The target is a response regulatory domain-containing protein from Alphaproteobacteria.

Target sequence: MARILIVEDEMLVAMLIEDALTDLGHEIVGPAMRLETALEAASSQQFDFAILDINLAGKQSFPVADCLSQRGIPFMFASGYGAAGLSAPYLSAKVIQKPFSPRELGDALKNL

Starting binder: NNMTKAEQREYDKRSLEVLIDVVKSLVSDVLYKGLSEEETKYTLEKILIYLGFIAEGIKKLAQ

This is the structural model for those sequences.
Amino acid sequence: MARILIVEDEMLVAMLIEDALTDLGHEIVGPAMRLETALEAASSQQFDFAILDINLAGKQSFPVADCLSQRGIPFMFASGYGAAGLSAPYLSAKVIQKPFSPRELGDALKNL
Amino acid sequence: NNMTKAEQREYDKRSLEVLIDVVKSLVSDVLYKGLSEEETKYTLEKILIYLGFIAEGIKKLAQ
């Protein structure tokens, strides 16, 4: 069981992620749907892993990734563009491509 | 990083396929897993929400 921060602004995707993580026995932190809320959570809340949508309500979530990196908290991105939506320093970051099934999410979370 | 029209249509088709499979699994839970009344209510509410997204996805692809 891990505590997982969800940073996602689309209700459908947030619901799918929450359902899949709960079925795997994880605890949900969030979802944080706006950049400022996500930054607050990333800087102050206790969790073990994060799933970050690259595009969050018209803004990029890379400042959240910067915060998580500084705290040493592992994370992965979710993207409709796959790795093409990443830029330095995140060019080799783990990405799950949207849309994804609960099974694909579970597979991406192996090694938690 | 803009999707082409063809890439967006493929994304939408895959999204619809994922949603249909999720609803099918939830319906199976209601029919066969012996859920409590509370669990059944939550599951039915989720099914209705996902069905709404499916209807929207179908309308988008029909354009």

All structures and binding outcomes here are computed predictions, and none has been checked by experiment.

The first variant is p.Ser15Ala/p.Tyr50Arg. Binder Ser15, in helix 1, rests on target Pro99, while Tyr50, in helix 2, lies against target Leu12, Met15 and Leu16 and hydrogen-bonds to Asp19. Per the calculations, the pair appears to compromise binding severely. No reliable bound arrangement emerges. Arginine probably suits that greasy patch poorly, though either replacement could be responsible. The starting binder remains the working design.

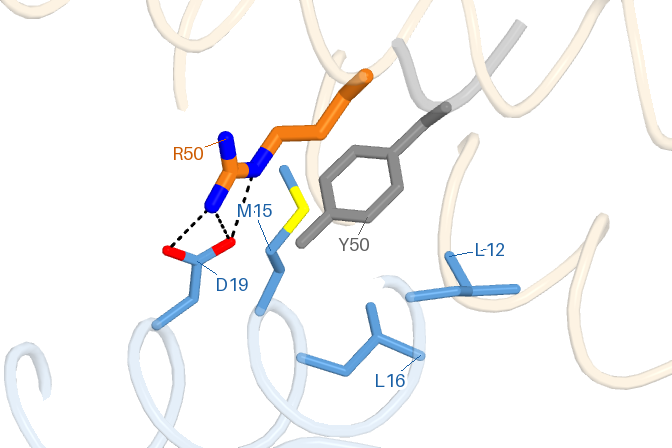
Binder p.Tyr50Arg with target Leu12, Met15, Leu16 and Asp19, showing the old side chain in gray, the new one in orange and the target residues in blue. Dashes in these pictures mark polar contacts in a single prediction; only those that persist from model to model count as bonds in the text.

In p.Asn1Met/p.Val18Glu, the binder changes a loop residue that hydrogen-bonds to the backbone of target Ala84 and a helix 1 residue that touches target Phe100 and Ser101. For this variant, predicted affinity declines sharply. The binder cannot be placed with confidence. Burying a carboxylate beside a phenylalanine is a plausible cost, but the loop change may contribute.

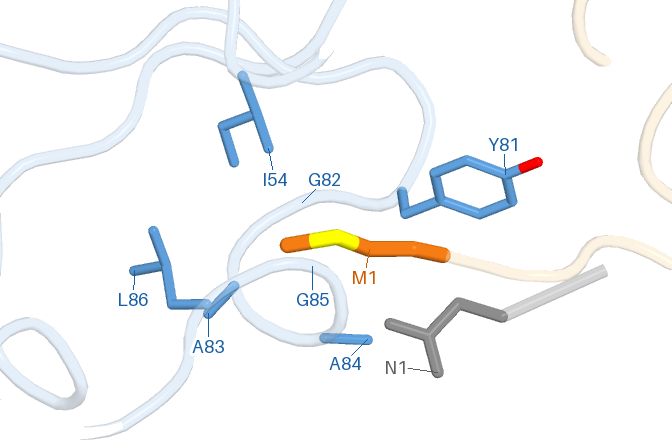
Binder p.Asn1Met, overlaid on the earlier pose, near target Tyr81, Ala84 and Gly85.

Next, p.Ile49Gln alters a helix 2 residue that leans on target Met15. The predicted consequence is greatly weakened binding. With no dependable complex to inspect, the likely explanation is that a polar amide is a poor substitute for isoleucine against methionine's nonpolar side chain.

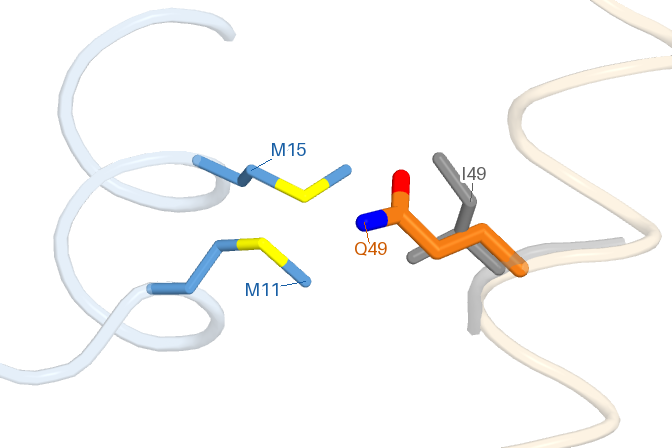
Binder p.Ile49Gln, overlaid on the earlier pose, with target Met11 and Met15.

Binder Lys46, also in helix 2, forms a salt bridge with target Asp19, and p.Lys46Asn makes it shorter and neutral. In the presence of this replacement, modelled binding appears strongly diminished. The docking becomes uncertain, which suggests that this position needs positive charge, reach or both to engage the aspartate.

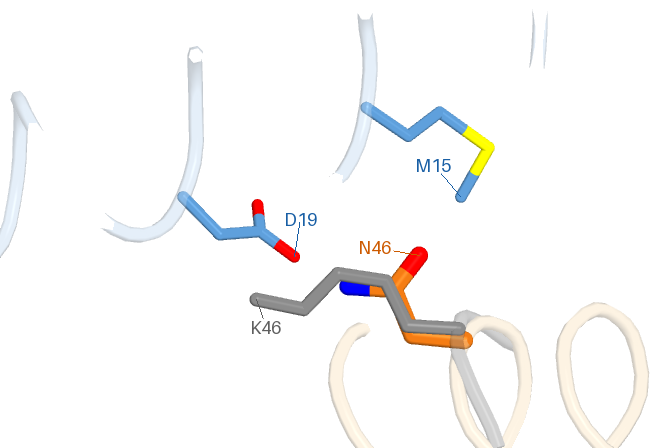
Binder p.Lys46Asn, superimposed on the earlier pose, with target Met15 and Asp19.

The variant p.Asn2Thr/p.Tyr50Met changes a loop residue that only grazes target Tyr81, along with the tyrosine covering target Leu12, Met15 and Leu16. According to the modelling, it appears to compromise binding badly. No convincing complex forms. Methionine is hydrophobic but has neither a ring nor a hydroxyl for target Asp19, so greasiness alone may be insufficient, assuming the loop change matters little.

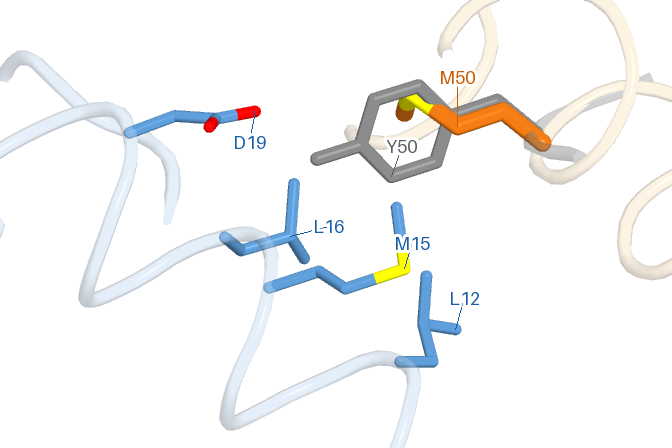
Binder p.Tyr50Met, placed on the earlier pose, with target Leu12, Met15, Leu16 and Asp19.

With p.Phe53Leu, a smaller aliphatic group replaces the helix 2 ring that sits on target Met11 and Leu12. For this variant, computed affinity falls steeply. The binding mode is unresolved, but since leucine is also nonpolar, the ring's size or flat shape is probably what counts.

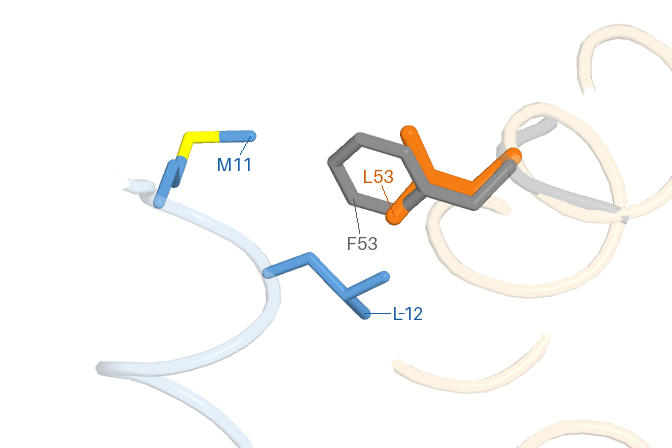
Binder p.Phe53Leu, overlaid on the earlier pose, with target Met11 and Leu12.

In helix 1, p.Arg14Ile/p.Val18Arg effectively moves an arginine along by one turn. Binder Arg14 touches target Pro99 and pairs with Glu104, while binder Val18 meets target Phe100 and Ser101. The expected consequence is much weaker binding. No trustworthy contacts can be read. Losing the original arginine could hurt, as could crowding a long, charged side chain into the valine's place.

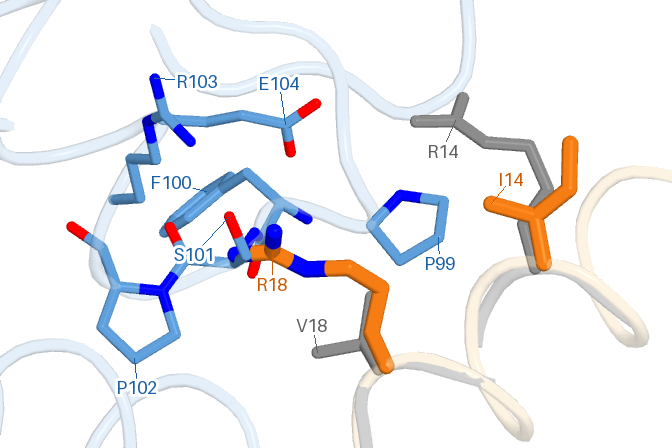
Binder p.Arg14Ile/p.Val18Arg, set on the earlier pose, beside the target stretch from Pro99 to Glu104.

The pair p.Met3His/p.Tyr50Gln replaces the loop methionine lying on target Gly80 and Tyr81, plus the tyrosine that bonds to target Asp19. With both present, predicted binding appears greatly diminished. The binder finds no well-defined position. Glutamine can hydrogen-bond but lacks tyrosine's broad nonpolar face, a possible cause that cannot be separated from the loss of methionine.

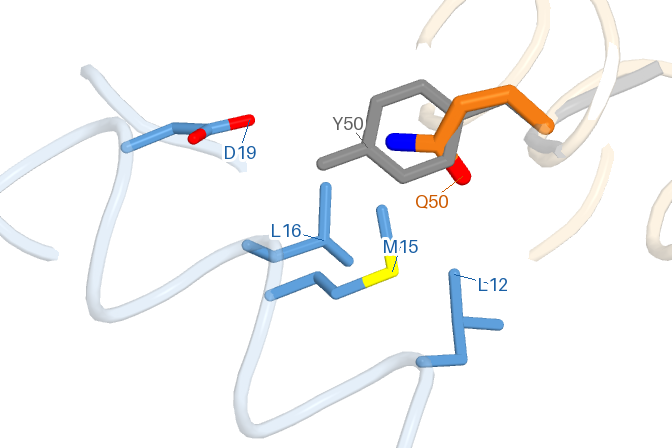
Binder p.Tyr50Gln, overlaid on the earlier pose, with target Leu12, Met15, Leu16 and Asp19.

The replacement p.Lys41Glu reverses the charge of a helix 2 residue with no persistent target contact. Per the calculations, it appears to be neutral. The glutamate makes no lasting contact either, which probably explains the tolerance. Elsewhere, binder Glu7 gains contact with target Tyr81 and binder Tyr11 with target Gly80, while binder Arg14 loses its salt bridge and Val18 leaves target Ser101. The replacement is not kept.

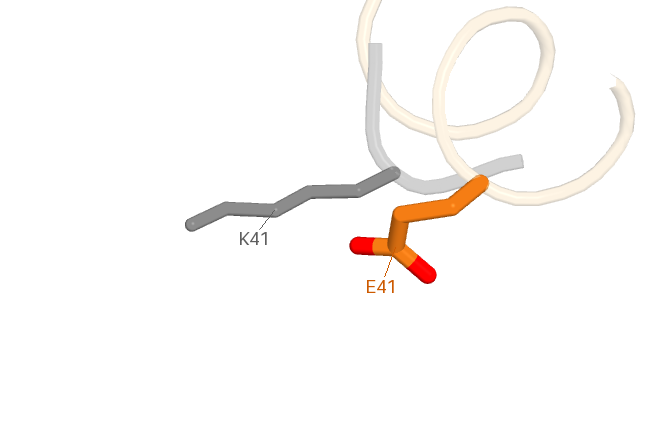
Binder p.Lys41Glu, with no target residue near enough to draw.

In p.Asn1Ile/p.Tyr11Gln, the binder's link to the backbone of target Ala84 changes together with a helix 1 ring that lies along target Lys98 and Pro99. For this variant, predicted affinity drops heavily. No reliable geometry results. Aromatic rings often stack well on proline, so losing the tyrosine is a reasonable suspect, although it is not tested alone here.

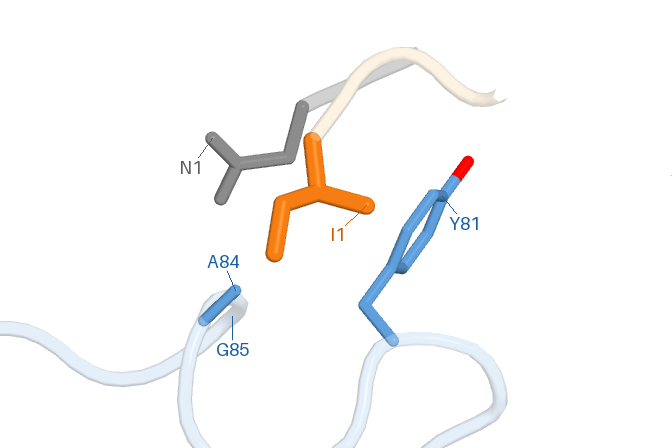
Binder p.Asn1Ile, superimposed on the earlier pose, with target Tyr81, Ala84 and Gly85.

The variant p.Asn1Glu/p.Tyr50Lys puts charges where the binder meets target Ala84 and the target patch of Leu12, Met15 and Leu16. The computed consequence is severely weakened binding. The complex is ill-defined. Lysine could in principle pair with target Asp19, but the result fits a need for tyrosine's ring, with the caveat that the loop changes too.

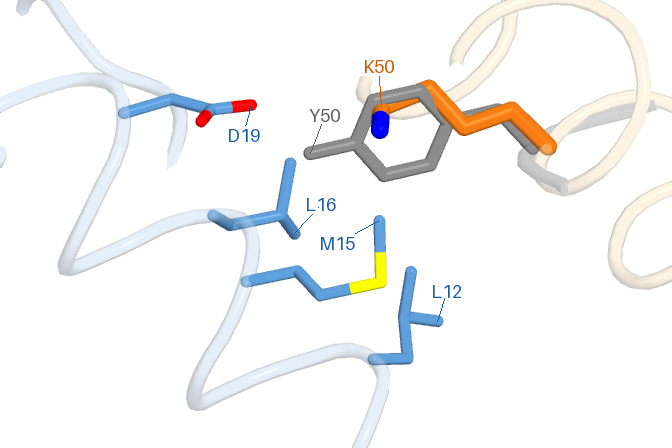
Binder p.Tyr50Lys, placed on the earlier pose, with target Leu12, Met15, Leu16 and Asp19.

On its own, p.Arg14Phe swaps the arginine spanning target Pro99 and Glu104 for an aromatic ring. In its presence, modelled binding appears sharply diminished. No credible placement is found. The salt bridge disappears at no evident cost in p.Lys41Glu, so the trouble may also involve a rigid, bulky ring where a flexible, polar chain fits.

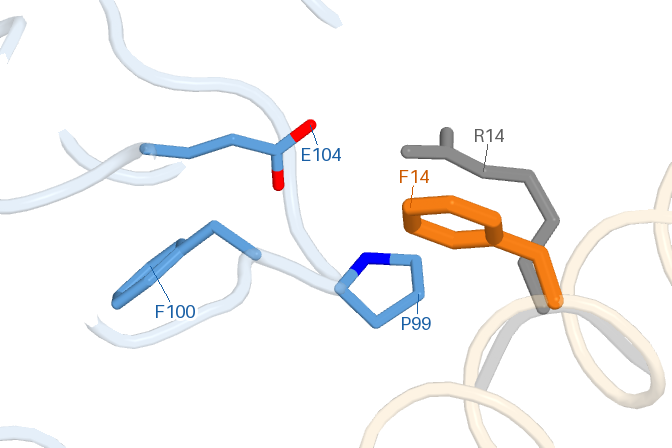
Binder p.Arg14Phe, overlaid on the earlier pose, with target Pro99, Phe100 and Glu104.

The replacement p.Val18Ile adds a carbon to the side chain facing target Phe100 and Ser101. According to the modelling, it appears to boost binding greatly. Isoleucine keeps those contacts and also reaches target Pro99. It probably fills the space better while staying nonpolar, unlike the glutamate and arginine tried here. This becomes the working design.

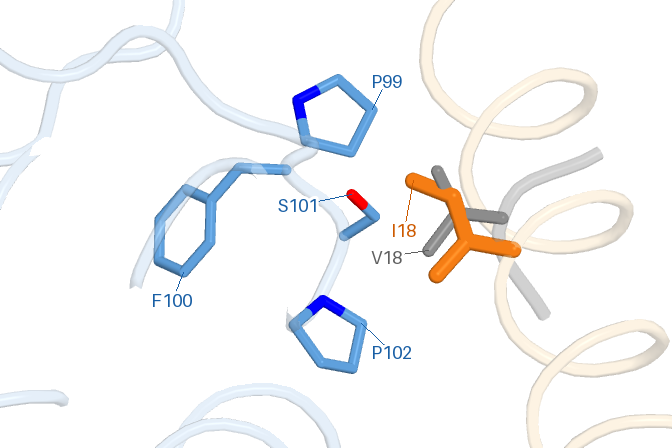
Binder p.Val18Ile with target Pro99, Phe100, Ser101 and Pro102.

On that background, p.Tyr11Glu replaces the ring against target Lys98 and Pro99 with an acid. For this variant, predicted affinity declines steeply. The binder's position becomes uncertain. Any attraction to the lysine apparently cannot repay the lost aromatic packing, in line with the earlier glutamine variant.

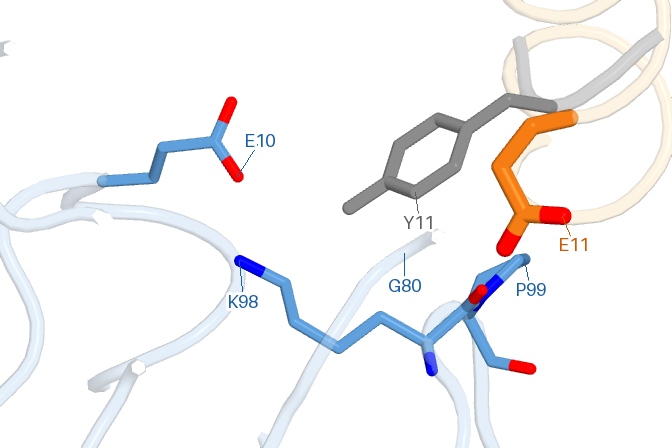
Binder p.Tyr11Glu, set on the earlier pose, with target Glu10, Gly80, Lys98 and Pro99.

Next comes p.Arg14Lys/p.Leu19Gln. In the working design, Arg14 rests on target Pro99, and Leu19, also in helix 1, contacts target Leu12 and Leu16. The predicted consequence is far weaker binding. There is no dependable structure, but lysine preserves the charge, so a polar amide between the target's leucines seems the likelier problem. Neither change is isolated.

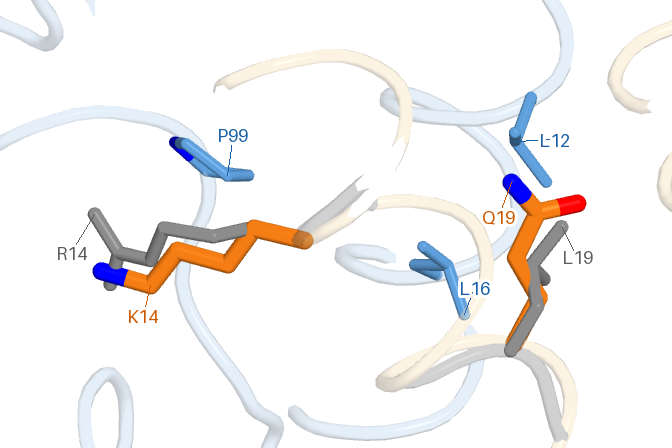
Binder p.Arg14Lys/p.Leu19Gln, overlaid on the earlier pose, with target Leu12, Leu16 and Pro99.

With p.Leu19Val, the same leucine against target Leu12 and Leu16 becomes a shorter, branched residue. In its presence, computed binding appears enhanced. Valine retains only the Leu12 contact, and binder Asn1 gains a backbone hydrogen bond with target Tyr81. A smaller nonpolar group may let the binder settle better, though the local contacts do not explain the gain. It joins p.Val18Ile in the working design.

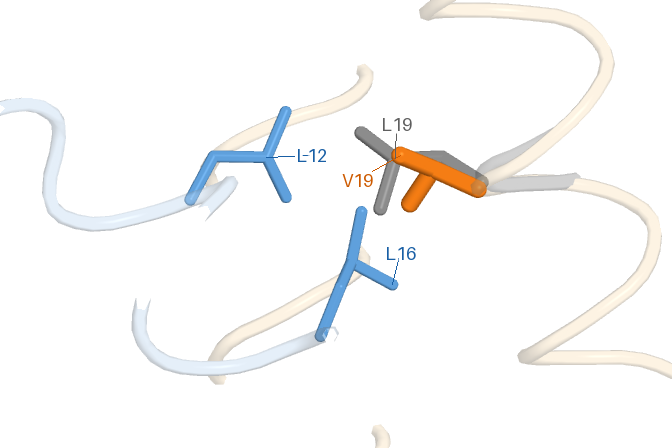
Binder p.Leu19Val with target Leu12 and Leu16.

The variant p.Leu26Lys/p.Lys46Arg changes a helix 1 leucine with no regular target contact and the lysine that touches target Met15 and pairs with Asp19. Per the calculations, it appears to boost binding. Binder Lys26 now forms a salt bridge with target Asp19, while Arg46 keeps the old contacts and adds a bridge to target Glu18. Fuller pairing with this acidic patch is the likely reason, though neither replacement can be credited alone. Both are carried forward.

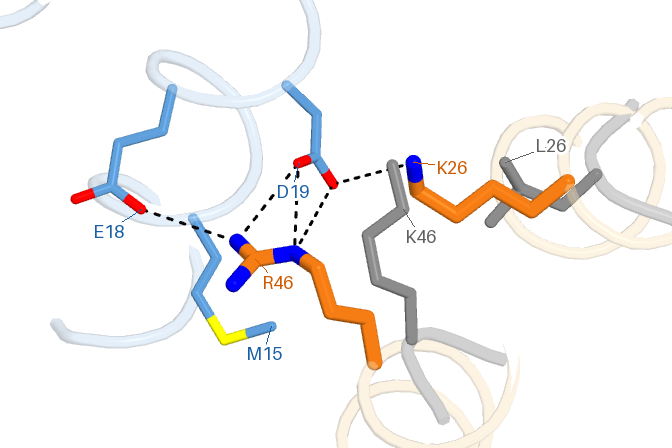
Binder p.Leu26Lys/p.Lys46Arg with target Met15, Glu18 and Asp19.

In p.Val22Ala/p.Phe53Ile, the helix 1 valine touching target Leu16 and Pro102 changes along with the ring on target Met11 and Leu12. For this variant, predicted affinity falls sharply. Binder Ala22 only brushes target Leu16, and Ile53 keeps target Leu12 but loses Met11. A new hydrogen bond from binder Tyr11 to target Glu10 apparently cannot offset the thinner packing. This agrees with p.Phe53Leu, although the alanine's share is unknown.

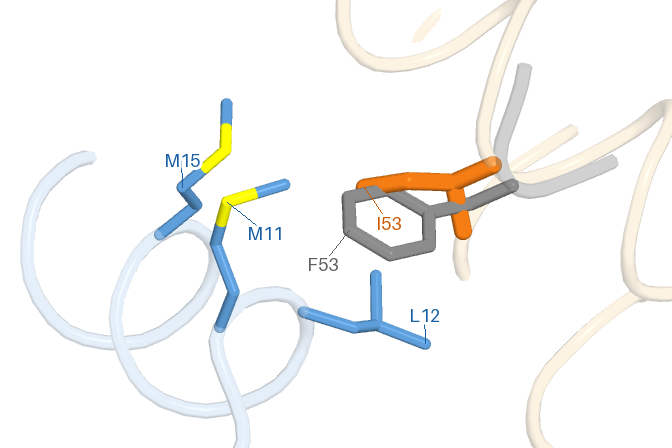
Binder p.Phe53Ile with target Met11, Leu12 and Met15.

The replacement p.Asn2His alters the loop residue that skims target Tyr81. The expected consequence is preserved binding. Histidine makes a backbone hydrogen bond with that tyrosine, which seems to add little at this probably flexible end of the binder. It is not kept.

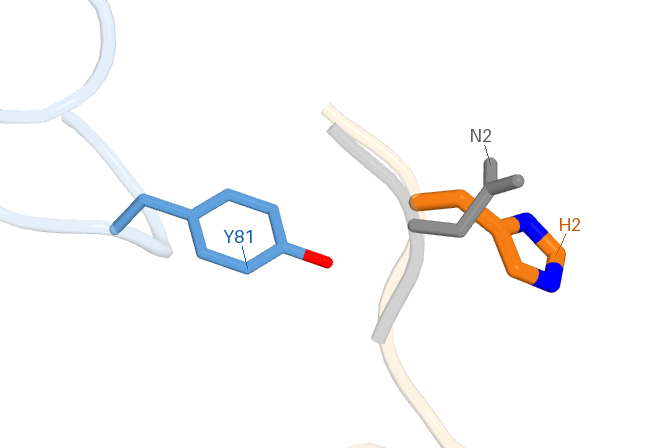
Binder p.Asn2His with target Tyr81.

The best design overall is p.Val18Ile/p.Leu19Val/p.Leu26Lys/p.Lys46Arg, which has a confidently modelled interface and is predicted to bind far better than the start.

Final binder: NNMTKAEQREYDKRSLEIVIDVVKSKVSDVLYKGLSEEETKYTLERILIYLGFIAEGIKKLAQ

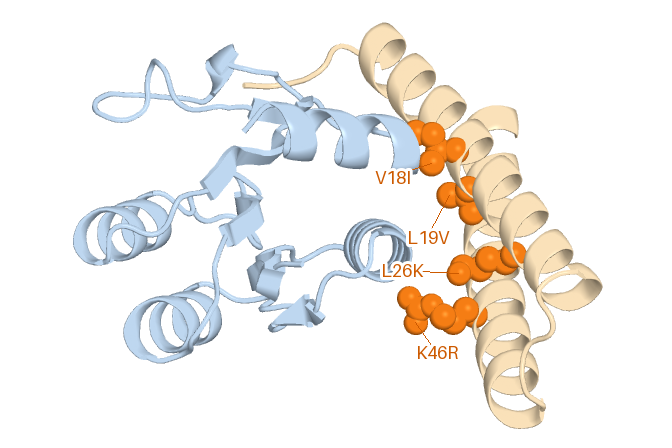
The whole final complex, with the target in pale blue, the binder in pale orange and side chains that differ from the start as orange spheres.

For this target, the predictions favor a closely fitted nonpolar core. On binder helix 2, that means Ile49 against target Met15, Phe53 over target Met11 and Leu12, and Tyr50 across target Leu12, Met15 and Leu16 with a hydrogen bond to Asp19. On helix 1, they favor aromatic Tyr11 along target Lys98 and Pro99, Ile18 against target Leu16 and Pro99 through Ser101, compact Val19 on target Leu12, and Val22 between target Leu16 and Pro102.

Around that core, they favor long, positively charged side chains, with binder Lys26 and Arg46 at the target's Glu18 and Asp19 patch and binder Arg14 near target Pro99 and Glu104. The binder's opening loop, including Met3, holds on to target Tyr81, while binder positions 2 and 41 tolerate the single replacements tried. The changes to avoid, on these predictions, are putting polar or charged groups in place of core residues, trading away the aromatic rings, and swapping the basic residues at binder positions 14 and 46 for uncharged ones.